# Nanobody mutations against a Bradyrhizobium response regulator

The target, a Bradyrhizobium response regulator or one domain of it: MTLSIFLVEDEAVIRMMIADMVESLGHQIAAEAGDIDPALELARSAAFDFAIIDMNLHGLMSFPIADAIAARHIPFIFASGYDSARAADRHQKVLVLQKPFTIDRLQSAIHEAVQAQRN

The starting nanobody, numbered sequentially along the chain: QVQLQESGGGLEQAGDSLRLSCAASGLTISNYGMGWFRQAPGKEREFVAYISRNGRRTYYTNSVKGRFTISRDNAKNTVYLQMNSLKPEDTAVYYCARLDLSGTNPMGGLSFYWGQGTQVTVSS

This is the structural model for those sequences.
């Protein structure tokens, strides 16, 4: 199954590496954002089937972006760095893929998150 | 023995061109994104260019866009940096790096396998 993925990550090199992994898994990048305001706009209006959202964007939590995606009933995962705090209570069941991760870990996380949405 | 070895650095005049090579031995680059970084005297190492594993996606820092081109030859296990219209501010040690997300460095968990470095000096 090919997913159309929205990717939010503030570091451009990391964002390109994750996009490369996504495409290597046979998925497509529908949209990308590196800052909260552009990400919120895309989260509300862009067409995508799945999202990968860095939990920390420039030192700010990405929970408003996650809220917008959840309101559309689109499955998503968080990516979290070494220092990231736990997700807010309203997102505690969302899968958090801890950096660093491999392409195999990303594949498993996407699969698990899609399956969890069906329940 | 595992290493990335850069070559092709040297002393150039402003406006000249130079091509750097990064040959990998004891490790494979074909399944990884590759990057070039540089470190000028007294400064932090900075990103220059990135190329995806299949070569279809590239990214450049703003100061080198239109002048530098990153490329790769996976069959030769080698990455290149073509540097045109050189400027004195391009003077630095240039490092090749193999990148993945398995590390815990400050750039959001990127892991770098660094080369040895090659000096590029551009005089006015």
């Amino acid at each position: 199954m090919t997913l159309s993925i929205f990717l939010v990550e503030d570091e451009a090199v990391i964002r390109m590496m994750i996009a490369d992994m996504v495409e290597s898994l046979g998925h497509q990048i529908a949209a990308e954002a590196g800052d909260i305001d552009p990400a919120l706009e895309l989260a509300r209006s862009a067409a995508f089937d799945f999202a990968i959202i860095d939990m920390n964007l420039h030192g700010l939590m990405s929970f408003p972006i996650a809220d917008a995606i959840a309101a559309r009933h689109i499955p998503f995962i968080f990516a979290s760095g070494y220092d990231s705090a736990r997700a807010a209570d309203r997102h505690q069941k969302v899968l958090v893929l801890q950096k660093p991760f491999t392409i195999d870990r990303l594949q498993s996380a996407i699969h698990e998150a899609v399956q969890a949405q069906r329940n | 023995q595992v290493q990335l070895q850069e070559s092709g650095g040297g002393l150039e005049q402003a406006g000249d061109s130079l091509r750097l090579s990064c040959a990998a031995s004891g490790l494979t680059i074909s399944n990884y994104g590759m990057g070039w970084f540089r470190q000028a005297p007294g400064k932090e190492r900075e990103f220059v260019a990135y190329i995806s594993r299949n070569g279809r996606r590239t990214y450049y820092t703003n100061s080198v866009k239109g002048r530098f081109t990153i490329s790769r030859d996976n069959a030769k296990n080698t990455v290149y940096l073509q540097m045109n219209s050189l400027k004195p501010e391009d003077t630095a040690v240039y490092y090749c790096a193999r990148l993945d997300l398995s590390g815990t460095n400050p750039m959001g968990g990127l892991s770098f396998y660094w080369g040895q470095g090659t000096q590029v000096t551009v005089s006015s």

All structures and binding effects here are computed, not measured.

## 1. p.Tyr59Glu/p.Leu110Thr

Binder Tyr59 lies in CDR2 and Leu110 in CDR3. Their contacts are unknown because the starting design cannot be placed reliably on the target. Does this candidate weaken or strengthen the predicted association?

It does neither. Glu59 rests against target Met16 and Thr110 against target Met17, with no evident benefit. The starting design stays.

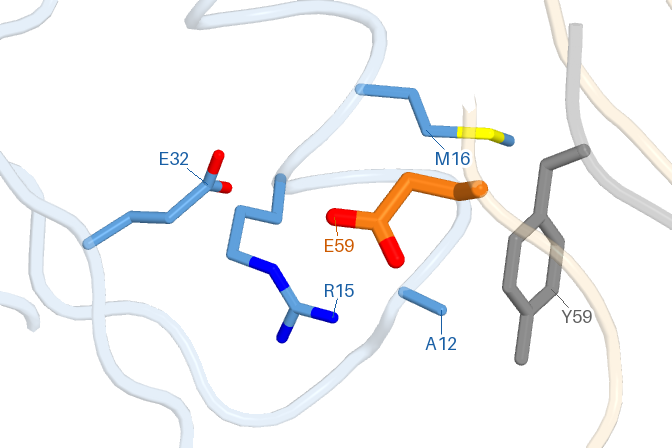
Close-up of p.Tyr59Glu (old side chain gray, new orange) with target Ala12, Arg15, Met16 and Glu32 (blue). Only one of the repeated predictions is pictured each time, with dashes for its possible hydrogen bonds; a bond that most other predictions lack is treated as absent in the text.

## 2. p.Tyr50Glu/p.Leu101Ile/p.Gly109Asp

These mutations affect binder Tyr50 in CDR2 and Leu101 and Gly109 in CDR3, none with known contacts. Does the binder now bind more or less avidly?

Less avidly, the prediction suggests. Its placement remains uncertain, so contacts offer no explanation, and the mutations are dropped.

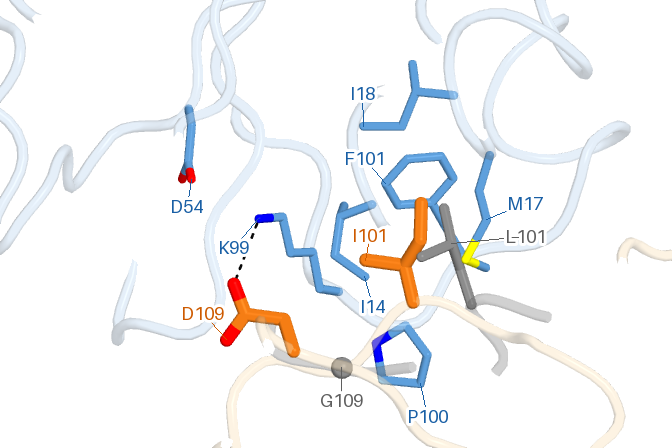
Close-up of p.Leu101Ile/p.Gly109Asp with target residues including Ile14, Met17, Ile18 and Phe101.

## 3. p.Arg57Asn/p.Ser102Ile/p.Gly109Leu

Binder Arg57 in CDR2 and Ser102 and Gly109 in CDR3 also lack established partners. Is this candidate predicted to bind more strongly?

Yes, far more strongly, and it becomes the best design so far. Ile102 nestles among target Met17, Ile18, Met21 and Phe101, forming a backbone-to-backbone hydrogen bond with Phe101. Leu109 meets target Val13 and Met17, while Asn57 grazes target Met16. Covering this hydrophobic patch probably anchors the binder, though the three mutations cannot be separated here.

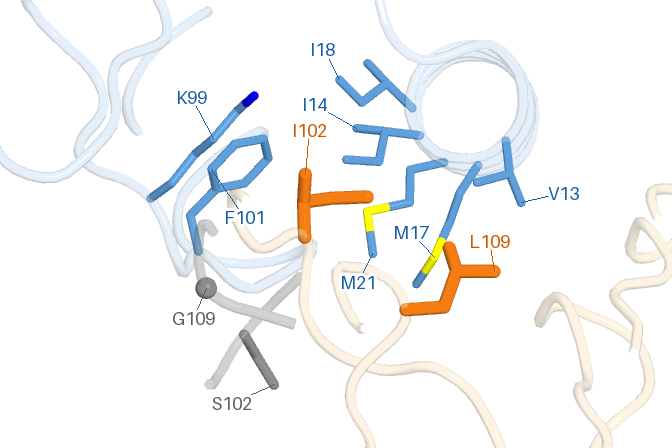
Close-up of p.Ser102Ile/p.Gly109Leu, the old binder laid onto the new pose, with target residues including Val13, Met17, Ile18, Met21 and Phe101.

## 4. p.Arg53Lys/p.Tyr59Leu

In CDR2, binder Arg53 lies against target Asp20 and Ser24, holding Asp20 by a salt bridge and a backbone hydrogen bond. Tyr59 covers target Ala12, Val13 and Met16. Do these mutations weaken or strengthen the modelled association?

They weaken it greatly, leaving no dependable pose, and are discarded. Lysine keeps the charge but lacks arginine's broad hydrogen-bonding group, and leucine covers less surface than tyrosine. Either could be responsible.

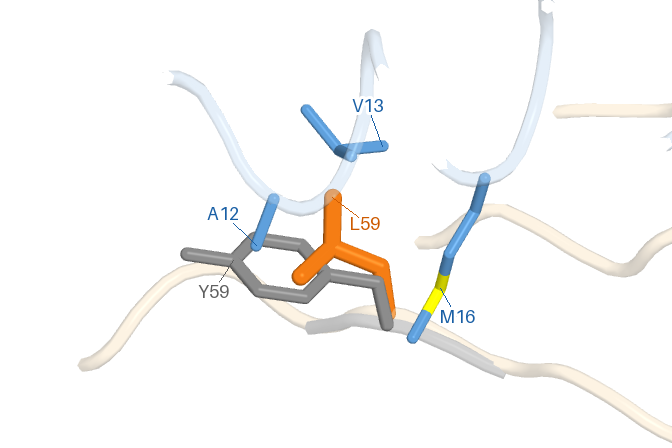
Close-up of p.Tyr59Leu, laid onto the earlier pose, with target Ala12, Val13 and Met16.

## 5. p.Tyr50Ser/p.Arg53Asn/p.Ile102Leu

Binder Tyr50 touches target Val13, Met16 and Met17 and hydrogen-bonds to Asp20, the partner of binder Arg53. Ile102 occupies the target's hydrophobic patch. Is binding expected to be more or less avid?

Much less avid, with no settled placement, so the candidate is dropped. Losing an aromatic ring, removing a charge and reshaping the anchor are all plausible causes.

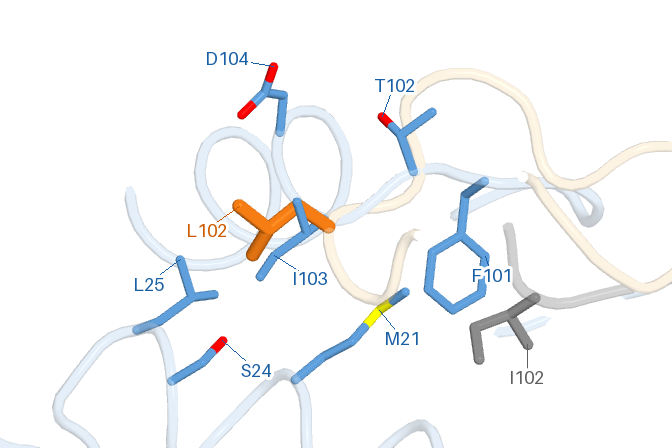
Close-up of p.Ile102Leu, laid onto the earlier pose, with target residues including Met21, Leu25, Phe101 and Ile103.

## 6. p.Ile102Ser

This mutation restores serine where binder Ile102 contacts target Met17, Ile18, Met21 and Phe101. Is the candidate predicted to bind more strongly?

No, far more weakly, and the model can no longer place it reliably. Ile102 stays, its importance now shown in isolation. Serine could make the same backbone hydrogen bond, so the missing nonpolar bulk is the likely cause.

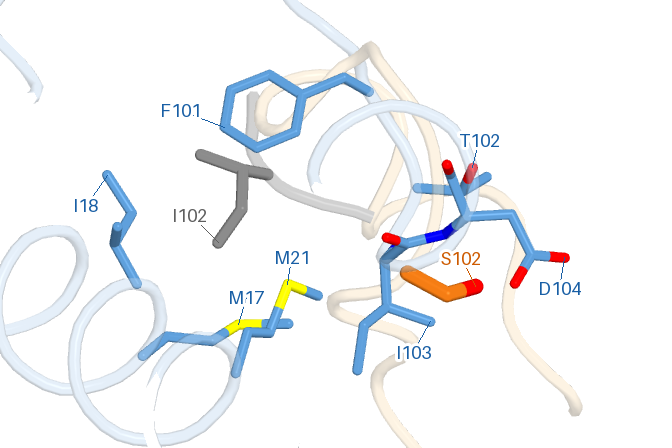
Close-up of p.Ile102Ser, laid onto the earlier pose, with target residues including Met17, Ile18, Met21 and Phe101.

## 7. p.Leu101Gln

Binder Leu101, in CDR3, lies along the target loop of Pro100, Phe101 and Thr102. Does glutamine weaken or strengthen the computed association?

It strengthens it, making this the best design so far. Gln101 touches the same residues, so contacts do not explain the gain. Perhaps the site is partly exposed and suits a side chain with a polar tip.

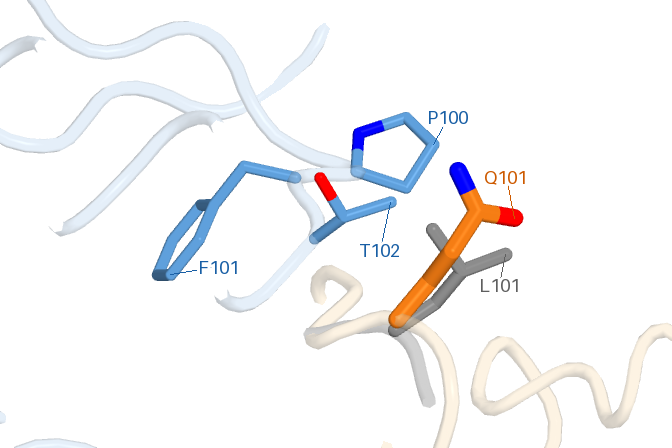
Close-up of p.Leu101Gln with target Pro100, Phe101 and Thr102.

## 8. p.Gly103Ser/p.Pro106Glu

In CDR3, binder Gly103 brushes target Ile14, Lys99 and Pro100, while Pro106 rests on target Val13. Is binding predicted to become more or less avid?

More avid, and both mutations join the best design so far. Ser103 keeps the same light contacts, and Glu106 has no lasting partner. The benefit may come from the loop's shape or its exposure to water, but neither mutation is tested alone.

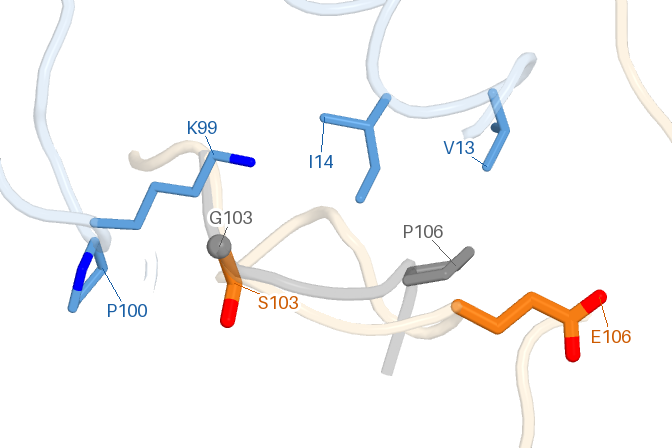
Close-up of p.Gly103Ser/p.Pro106Glu with target Val13, Ile14, Lys99 and Pro100.

## 9. p.Tyr50Arg/p.Ser52Phe/p.Leu99Phe

Binder Tyr50 covers target Met16 and Met17 and hydrogen-bonds to Asp20, which binder Ser52 only grazes. Leu99, in CDR3, meets target Met17 and Met21. Is this candidate predicted to bind more strongly?

No, much more weakly. It has no trustworthy pose and is set aside. The phenylalanines may crowd the target helix, or arginine may replace the tyrosine ring poorly.

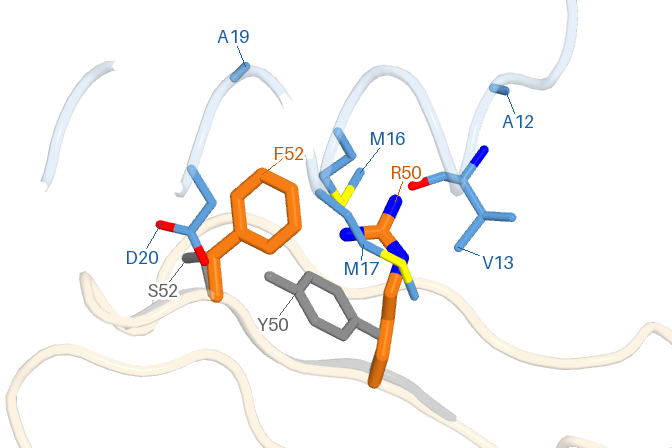
Close-up of p.Tyr50Arg/p.Ser52Phe, laid onto the earlier pose, with target residues including Val13, Met16, Met17 and Asp20.

## 10. p.Gln101Leu

Binder Gln101 lies against target Pro100, Phe101 and Thr102. Does returning to leucine, with Ser103 and Glu106 now present, weaken or strengthen the predicted association?

It weakens it sharply, so Gln101 stays. Leu101 retains target Phe101 and Thr102 but misses Pro100. Elsewhere, binder Arg53 loses its hydrogen bond to the target Glu23 backbone, Leu99 leaves target Met21, and Phe112 leaves target Thr102. Binder Phe47 and Tyr59 gain target Val13 and Ala12, respectively. Glutamine may therefore help set the binder's seating.

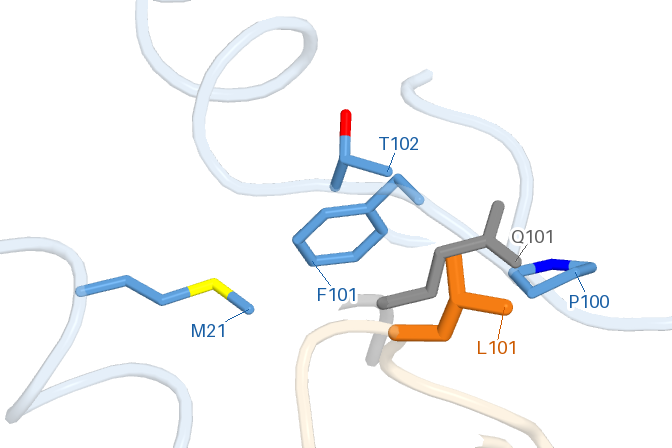
Close-up of p.Gln101Leu with target Met21, Pro100, Phe101 and Thr102.

## 11. p.Leu110Asn/p.Ser111Ala

In CDR3, binder Leu110 leans on target Pro100, while Ser111 has no persistent target contact. Is binding expected to be more or less avid?

Less avid, and the pair is dropped. Neither new residue holds the target. Binder Arg53 loses target Glu23 and Ser24, and Leu99 loses target Met21. Removing the nonpolar contact with proline may loosen the wider interface.

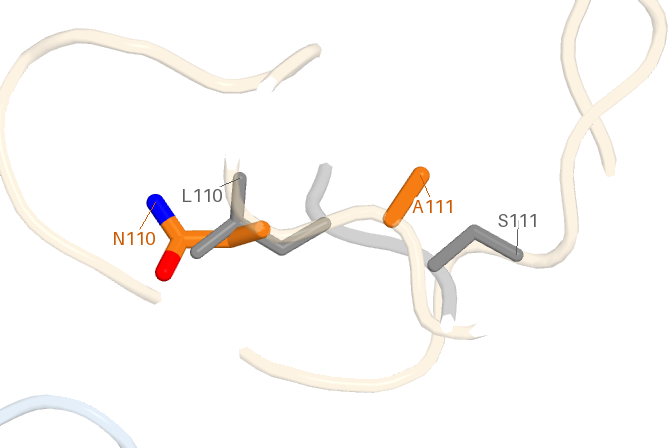
Close-up of p.Leu110Asn/p.Ser111Ala, the old binder laid onto the new pose, with no target residue near enough to draw.

## 12. p.Ser111Ala

Here only binder Ser111, which makes no regular target contact, changes. Is the candidate predicted to bind more strongly?

No, far more weakly, so serine stays. Ala111 also remains clear of the target, yet contacts elsewhere shift much as in candidate 10, and binder Arg53 gains a hydrogen bond to target Ser24. The serine hydroxyl may support CDR3's shape. Contacts do not explain why this mutation fares worse alone than with p.Leu110Asn.

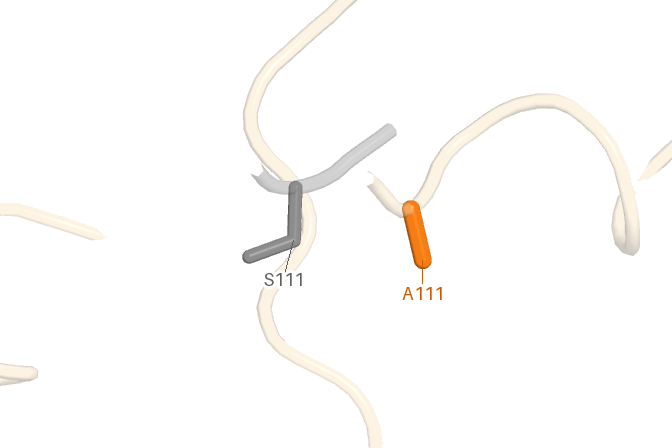
Close-up of p.Ser111Ala, with no target residue near enough to draw.

## 13. p.Ser52Asp/p.Leu110Phe/p.Phe112Leu

Binder Ser52 skims target Asp20, while in CDR3 Leu110 meets target Pro100 and Phe112 meets target Thr102. Do these mutations weaken or strengthen the modelled association?

They weaken it and are discarded. Asp52 presses a negative charge against target Asp20, and Phe110 and Leu112 make no stable contact. Binder Tyr50 loses its hydrogen bond to Asp20, and the links to target Glu23 and from binder Leu99 to target Met21 disappear, despite added contacts around target Ala12 and Val13. Repulsion and lost packing could both contribute.

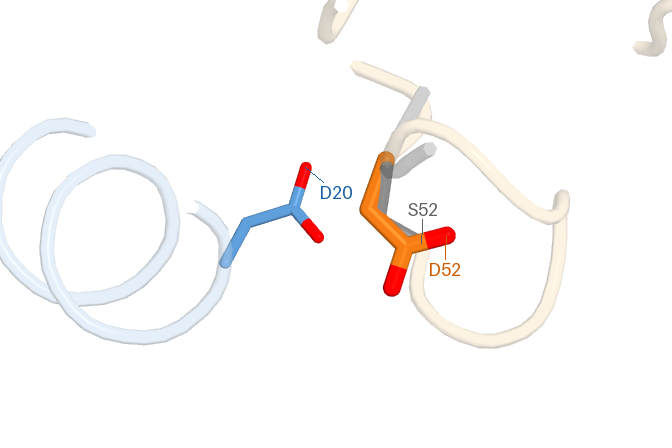
Close-up of p.Ser52Asp with target Asp20.

## 14. p.Leu110Asn

This time binder Leu110, which rests on target Pro100, changes alone. Is predicted binding more or less avid?

Less avid, so leucine stays. Asn110 fails to hold Pro100. Binder Arg53 trades its hydrogen bond to target Glu23 for one to Ser24, Leu99 loses target Met21, and Phe47 and Tyr50 gain target Val13. Since phenylalanine also misses the proline, leucine's shape probably matters alongside its hydrophobicity.

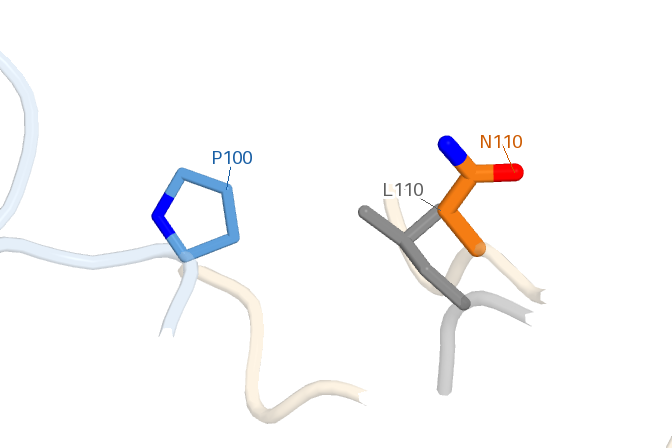
Close-up of p.Leu110Asn with target Pro100.

## 15. p.Asn31His

Binder Asn31, in CDR1, makes only glancing contact with target Ser24. Is the histidine variant predicted to bind more strongly?

No, it appears comparable and is not kept. His31 touches Ser24 just as lightly, suggesting a peripheral position that contributes little.

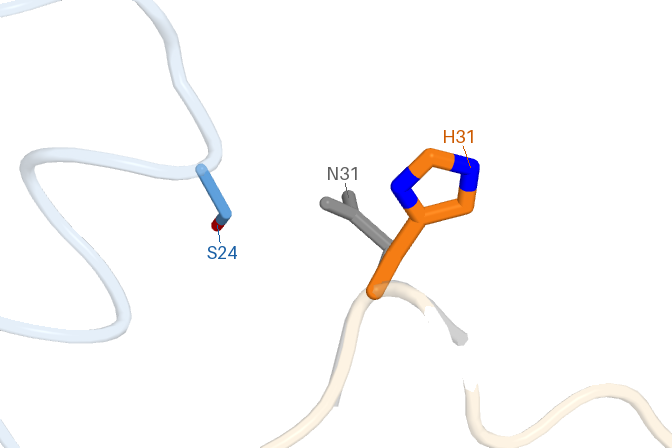
Close-up of p.Asn31His with target Ser24.

## What does this target want from a binder?

The best design overall is candidate 8, carrying p.Arg57Asn/p.Leu101Gln/p.Ser102Ile/p.Gly103Ser/p.Pro106Glu/p.Gly109Leu. It has a confidently modelled interface and is predicted to bind far better than the starting nanobody.

Its sequence: QVQLQESGGGLEQAGDSLRLSCAASGLTISNYGMGWFRQAPGKEREFVAYISRNGRNTYYTNSVKGRFTISRDNAKNTVYLQMNSLKPEDTAVYYCARLDQISTNEMGLLSFYWGQGTQVTVSS

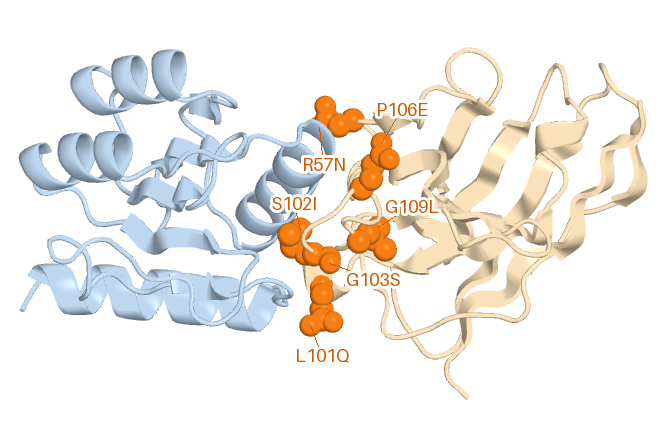
The final complex, with the target pale blue, the binder pale orange and side chains that differ from the start as orange spheres.

The predictions favor hydrophobic coverage of the target's helical patch around Met17, Ile18 and Met21. Binder Ile102 is the clearest anchor, also pairing with the backbone of target Phe101, with binder Leu99 and Leu109 alongside.

On the same helix, they favor keeping binder Tyr50 and Tyr59 over target Met16 and its neighbors, with Tyr50 hydrogen-bonding and Arg53 salt-bridging to target Asp20. These residues were changed only in combinations, so their individual importance is less certain.

Along the target's Pro100–Thr102 loop, they favor glutamine at binder position 101 and leucine at 110, with Phe112 adding contact. Binder Ser111 is worth keeping although it has no steady target partner.

The predictions argue against serine at binder position 102, leucine at 101, asparagine at 110 and alanine at 111. More tentatively, they discourage negative charge beside target Asp20 and bulky rings at binder positions 52 and 99.